# Designing a minibinder against a DUF3199 family protein

Target, a DUF3199 family protein from Eubacteriales: MADRPWVTPEEVKEYSEIPAVQQRSDARLTVDIARAEQYVITYTHNSFKEGDLPQAVKTAVLILAEAYGHNSAIAAREVKSETFDDYSYTAETSQISIEALDLAALLDDYVKAEPRNGVTLRMRKL

Starting binder: DFDAFVEALMRFIVSRAAAKAASSSSSSSSAESAARRMMRRMRRARRFLSREEFIRYLRRILRRL

Computed backbone of the complex, before any changes:
Amino acid sequence: MADRPWVTPEEVKEYSEIPAVQQRSDARLTVDIARAEQYVITYTHNSFKEGDLPQAVKTAVLILAEAYGHNSAIAAREVKSETFDDYSYTAETSQISIEALDLAALLDDYVKAEPRNGVTLRMRKL
Amino acid sequence: DFDAFVEALMRFIVSRAAAKAASSSSSSSSAESAARRMMRRMRRARRFLSREEFIRYLRRILRRL
């Protein structure tokens, strides 16, 4: 059970250069990490319960947790600052697209080939 | 020289991605921010991956572009 969380909120803060993520509470980052882990588990069909966590998977979790934290912080600001003009630039107010993170480039080597269901069609679903 | 090669490859990838994003974005400032984040992600991934893993990672990103 100590295997999850795969990274700590401190590691996410040290990884990130985004001020909103660096200032984000440990409790909130813990949720972002859990979301990132679930995404990875779903994508790879692998829970990584046994053995060491691959560095590429750890990297993917850090990238994804940063993006989740950033997007959540921006959404909260948009609700709070709805009365403000467009004074902020896209760098701080732009959502990070999960698709743009290139997570497949990190995770594809760790996708389990098939569950034992008799048919392997996962290549078509990407 | 491996370090020089990967630096050039990363710059090429980011340049291609930024050009593609700029053509679909209403703001060049947004495209520049995304490019900086992408370069940073790739440089940070280099710290975790072996040389072979990192080249494969970069190749996969480039193929998707």
């Amino acid at each position: 059970m100590a295997d999850r969380p795969w990274v700590t909120p401190e590691e996410v803060k040290e990884y990130s250069e985004i001020p909103a993520v660096q200032q984000r509470s440990d409790a909130r980052l813990t949720v972002d990490i859990a979301r990132a882990e679930q995404y990875v588990i779903t994508y790879t069909h692998n829970s990584f319960k046994e053995g060491d966590l691959p560095q590429a998977v750890k990297t993917a979790v850090l990238i994804l947790a940063e993006a989740y934290g950033h997007n959540s912080a921006i959404a909260a600001r948009e609700v709070k600052s709805e009365t403000f003009d467009d004074y902020s630039y896209t760098a701080e107010t732009s959502q990070i697209s999960i698709e743009a993170l290139d997570l497949a480039a990190l995770l594809d080597d760790y996708v389990k080939a098939e569950p034992r269901n008799g048919v392997t069609l996962r290549m078509r679903k990407l | 020289d491996f370090d020089a090669f990967v630096e050039a490859l990363m710059r090429f990838i980011v340049s291609r991605a930024a050009a593609k994003a700029a053509s679909s974005s209403s703001s060049s400032s947004s495209a520049e921010s995304a490019a900086r984040r992408m370069m940073r992600r790739m440089r940070r991934a280099r710290r975790f991956l072996s040389r072979e893993e990192f080249i494969r990672y970069l190749r996969r990103i480039l193929r998707r572009l």

All structures and binding effects here are computed predictions, not measurements.

## 1. F48L+R60K

What is the expected effect of the binder mutations F48L+R60K on binding?

Result: They are expected to enhance it. On binder helix 2, L48 keeps the contact with target T59, trades L62 for Y15, and adds a backbone hydrogen bond to Q55. On helix 3, K60 retains arginine's contact with target A105 and salt bridge to D109, while binder R64 now meets target A104. Leucine may fit better than the bulky ring, but neither mutation is tested alone. This variant becomes the parent, the best design so far and the basis for further mutations.

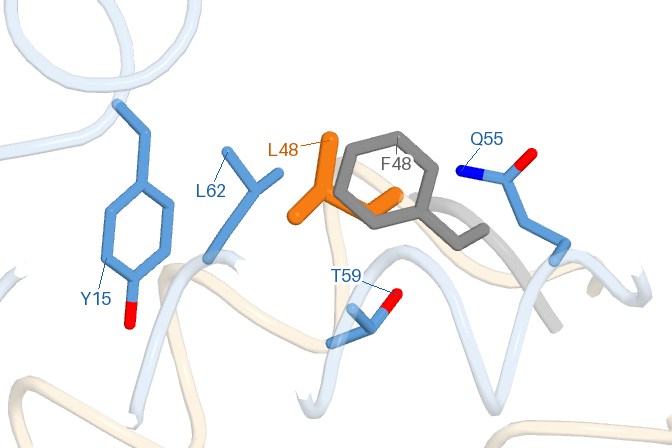
F48L near target Y15, Q55, T59 and L62, with the old side chain gray, the new one orange and target residues blue. Each close-up shows one of several predicted models, with close polar atoms joined by dashes; the text counts only contacts that most of the models share.

## 2. Y57Q

Is the Y57Q variant a better binder than the parent?

Result: No, it is predicted to be far poorer. Y57, on helix 3, lies against target A105 and L106, and with glutamine the binder cannot be placed reliably. This hydrophobic patch probably needs the broad ring.

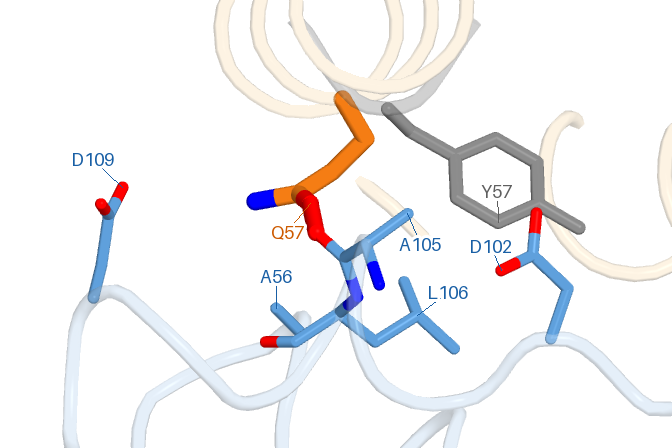
Y57Q near target A105 and L106.

## 3. S28P+K60A

Assume S28P+K60A is introduced. Is binding predicted to drop?

Result: Yes, it is predicted to drop. A60 still touches target A105 but loses the salt bridge to D109. Binder position 28 has no stable contact either way, though proline could disturb helix 2. This variant cannot separate the two effects.

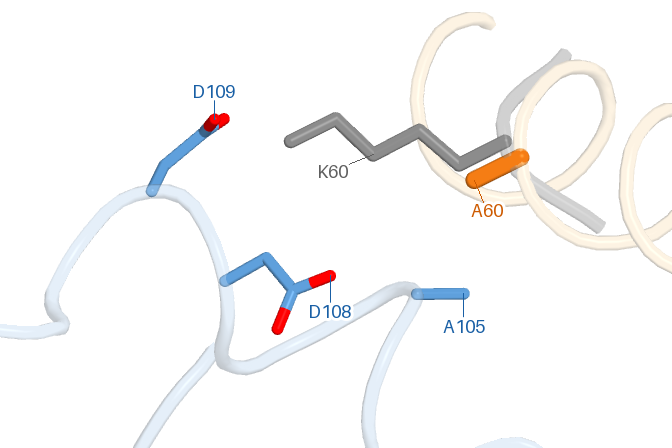
K60A near target A105, D108 and D109.

## 4. A45V

With A45V, is binding tightened or loosened?

Result: Greatly tightened, by the look of the prediction. A45, on helix 2, only grazes target T59, whereas valine packs against it. Its two extra methyl groups probably fill a gap. This variant becomes the parent.

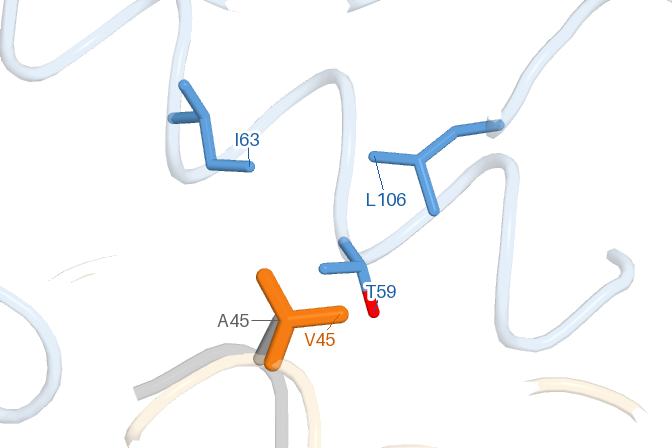
A45V near target T59, I63 and L106.

## 5. K60S

Does K60S weaken the interaction with the target?

Result: No, the predicted interaction is essentially unaffected, and the parent stays. Serine keeps the contact with target A105 and gives up the salt bridge to D109. That bridge seems dispensable, which shifts suspicion in variant 3 toward the proline.

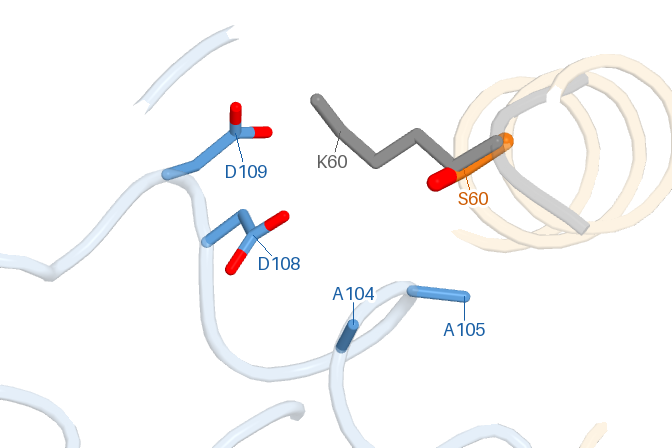
K60S near target A105 and D109.

## 6. R41E

How is R41E expected to affect binding?

Result: It is expected to diminish binding sharply. R41, on helix 2, packs against target I63 and L101, hydrogen-bonds to the A100 backbone and pairs with D102. Glutamate keeps only I63 and adds a hydrogen bond to target Y15. It probably lacks the reach, and its charge is ill suited to D102.

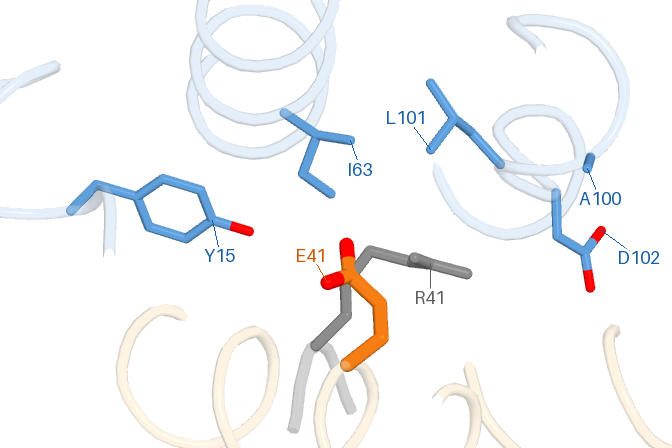
R41E near target Y15, I63, A100, L101 and D102.

## 7. R40I+R44F+V45E

Does R40I+R44F+V45E make a better binder than the parent?

Result: No, a far poorer one is predicted. In the parent's helix 2, R40 forms a salt bridge with target E17, and V45 meets target T59. Binder R44 rests on target Y15 and E17, bonds to the Y15 backbone and pairs with E66. The variant yields no trustworthy bound structure. Removing two positive charges and adding a negative one plausibly suits this acidic surface badly, but no single mutation can be blamed.

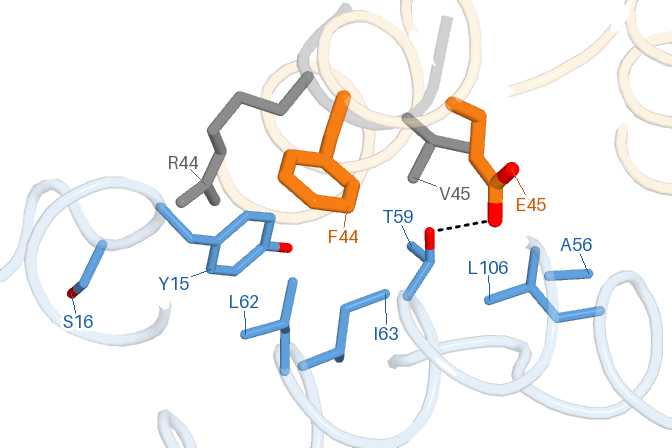
R44F+V45E near target Y15, T59 and I63.

## 8. A17R+S30A+R37Y

Suppose A17R+S30A+R37Y is introduced. Is binding predicted to fall?

Result: No, it is predicted to rise. None of the three original residues holds a stable target contact. Now R17, on helix 1, forms a salt bridge with target D102, while Y37, on helix 2, hydrogen-bonds to target E66 and packs against I96. Binder A30 remains unengaged. Either new contact site could explain the gain, and all three mutations enter the parent.

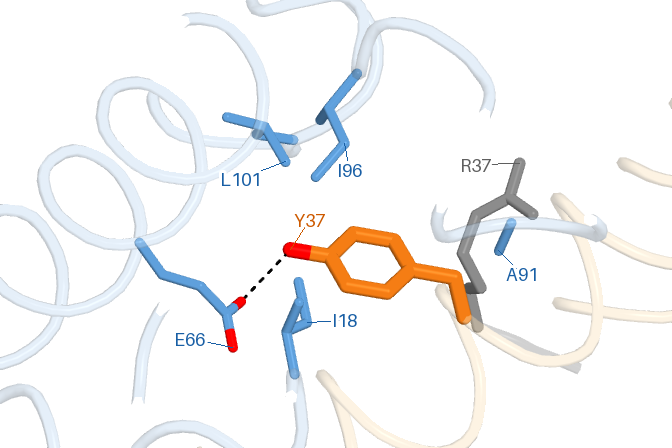
R37Y near target E66 and I96.

## 9. L48D+L49V

Does L48D+L49V tighten or loosen binding?

Result: It loosens binding, as modelled. D48 touches target Q55 and T59 and hydrogen-bonds to T59, but loses Y15. In the adjoining binder loop, V49 keeps target A56 and loses Q55. Binder V45 shifts from target T59 to L106, while binder Y37 and R41 gain contacts with target L101. These gains apparently do not repay the lost nonpolar packing.

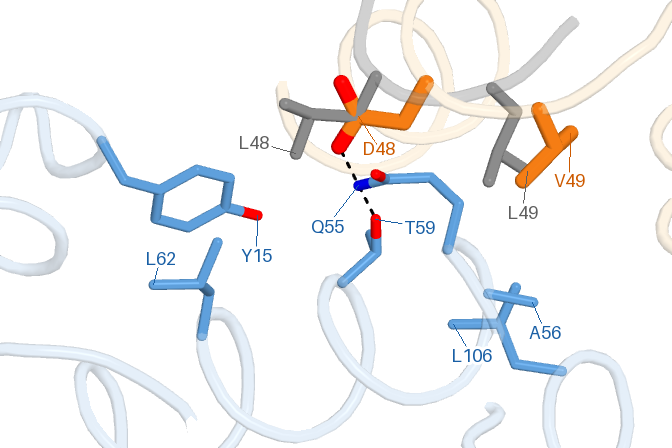
L48D+L49V near target Y15, Q55, A56 and T59.

## 10. A4E+S29E+K60S

Does A4E+S29E+K60S weaken the interaction?

Result: No, the computed interaction is about the same, and the parent stays. Binder positions 4 and 29, on helices 1 and 2, make no lasting target contact before or after. S60 again gives up the salt bridge to target D109 without evident cost.

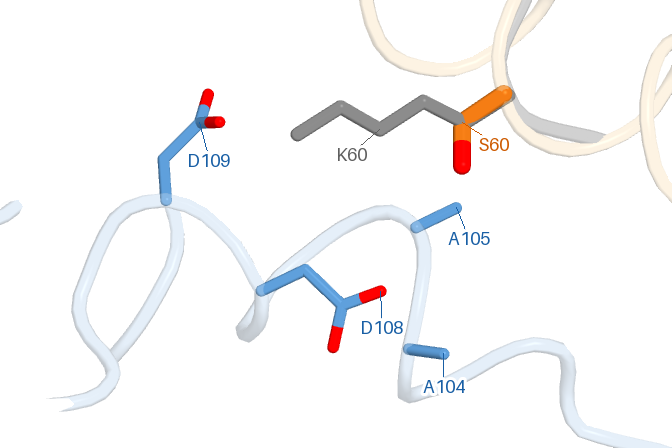
K60S near target A104, A105, D108 and D109.

## 11. R40K+R41I

What effect on binding is expected from R40K+R41I?

Result: Binding is expected to diminish. Position 40 only brushes target E17 with either residue, so R41I is the likelier cause. Isoleucine keeps target I63 but loses L101 and the polar links to A100 and D102. Binder R17 and M38 pick up contacts with target A100 and D102, respectively, apparently without making up the loss.

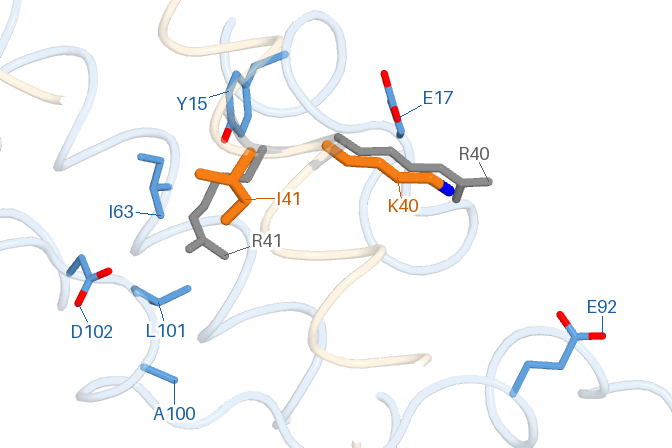
R40K+R41I near target E17, I63, A100, L101 and D102.

## 12. R63H

Is the R63H variant a better binder than the parent?

Result: No, they are predicted to be on par, so the parent stays. Neither side chain at this helix 3 position engages the target steadily, which probably explains the tolerance.

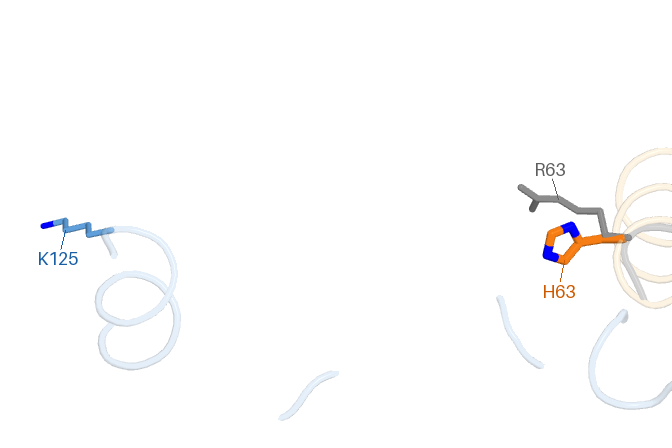
R63H near target K125.

## 13. I61L

If I61L is introduced, is binding predicted to drop?

Result: No, it is predicted to stay level. Both isomers reach from helix 3 to target D102 and A105, so the branching of the side chain seems unimportant. The parent keeps I61.

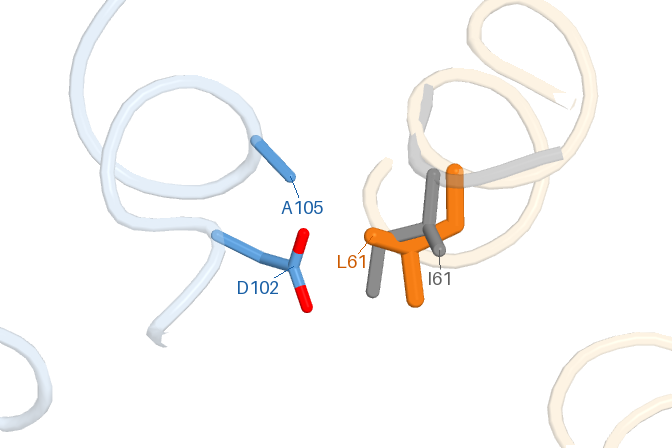
I61L near target D102 and A105.

## 14. E52A+I55L

With E52A+I55L, is binding tightened or loosened?

Result: Seemingly neither, according to the prediction. Both helix 3 positions lack stable target contacts before and after, and the mutations are not kept.

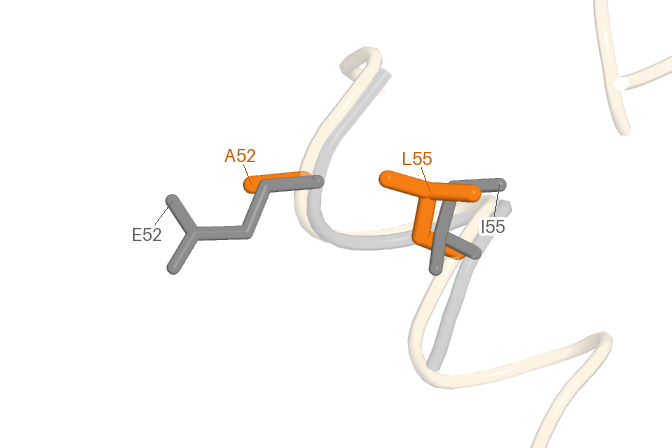
E52A+I55L, with no target residue close enough to draw.

## 15. L48T+Y57M+K60I

Does L48T+Y57M+K60I weaken the interaction?

Result: Yes, it greatly weakens the predicted interaction. T48 holds target Q55 and T59 but loses Y15. M57 still touches target A105 and L106, though without a ring. I60 keeps target A105 and loses the D109 salt bridge. Since that bridge appears dispensable, positions 48 and 57 are the stronger suspects, though neither is isolated.

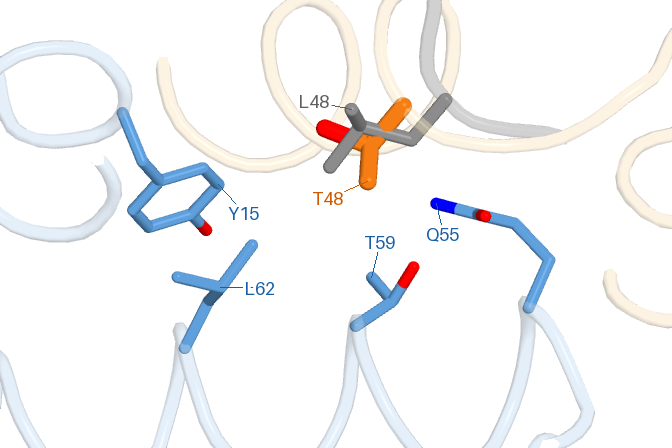
L48T near target Y15, Q55, T59 and L62.

## 16. R44H+Y57I

What is R44H+Y57I expected to do to binding?

Result: It is expected to diminish binding greatly. The shorter, mostly neutral H44 still touches target Y15 and E17 but loses the backbone hydrogen bond and the E66 salt bridge. I57 keeps target A105 and L106. Binder Y37 gains target L101, but binder V45 and L48 both leave target T59, and L48 loses its bond to target Q55. Helix 2 may sit differently, through either mutation or both.

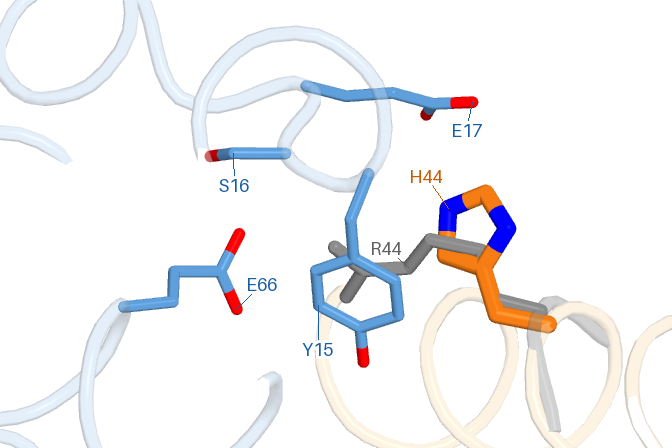
R44H near target Y15, S16, E17 and E66.

## 17. R17Q+R36S

Does the R17Q+R36S variant bind better than the parent?

Result: No, it is predicted to be a poorer binder. Neutral Q17 loses the salt bridge to target D102, although binder R41 gains a hydrogen bond to the target L101 backbone. Position 36, on helix 2, has no stable contact either way, which suggests that the R17 charge matters.

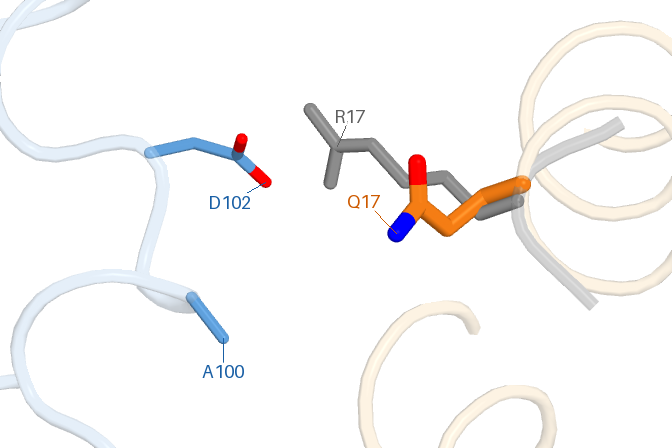
R17Q near target A100 and D102.

## What this target wants

The best design is variant 8, which carries A17R+S30A+R37Y+A45V+F48L+R60K. It is predicted to bind far better than the start, with a confidently modelled interface.

Final binder: DFDAFVEALMRFIVSRRAAKAASSSSSSSAAESAARYMMRRMRRVRRLLSREEFIRYLRKILRRL

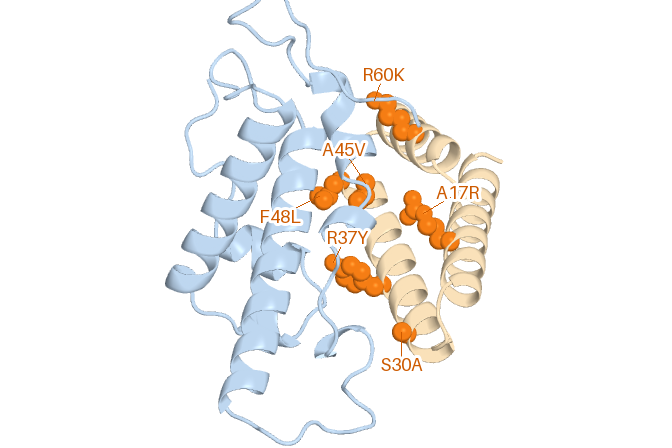
The final complex, with the target pale blue, the binder pale orange and side chains that differ from the start as orange spheres.

The predictions favor long, positive side chains facing the target's acidic residues: binder R41 and probably R17 toward target D102, and binder R44 toward target E66. R41 and R44 also supply packing and hydrogen bonds to the target backbone.

They also favor close nonpolar packing: valine at binder position 45 against target T59, leucines at 48 and 49 around target Y15, Q55 and A56, and tyrosine at 57 over target A105 and L106. Tyrosine at 37 may help through target E66 and I96, though it is never tested alone.

Binder position 60 tolerates serine and 61 tolerates leucine, while 4, 29, 52, 55 and 63 accept the changes tried. The predictions argue against shortening or reversing the charge of the key arginines and against removing the ring at 57. Less directly, they also disfavor acidic residues at 45 or 48 and proline within helix 2.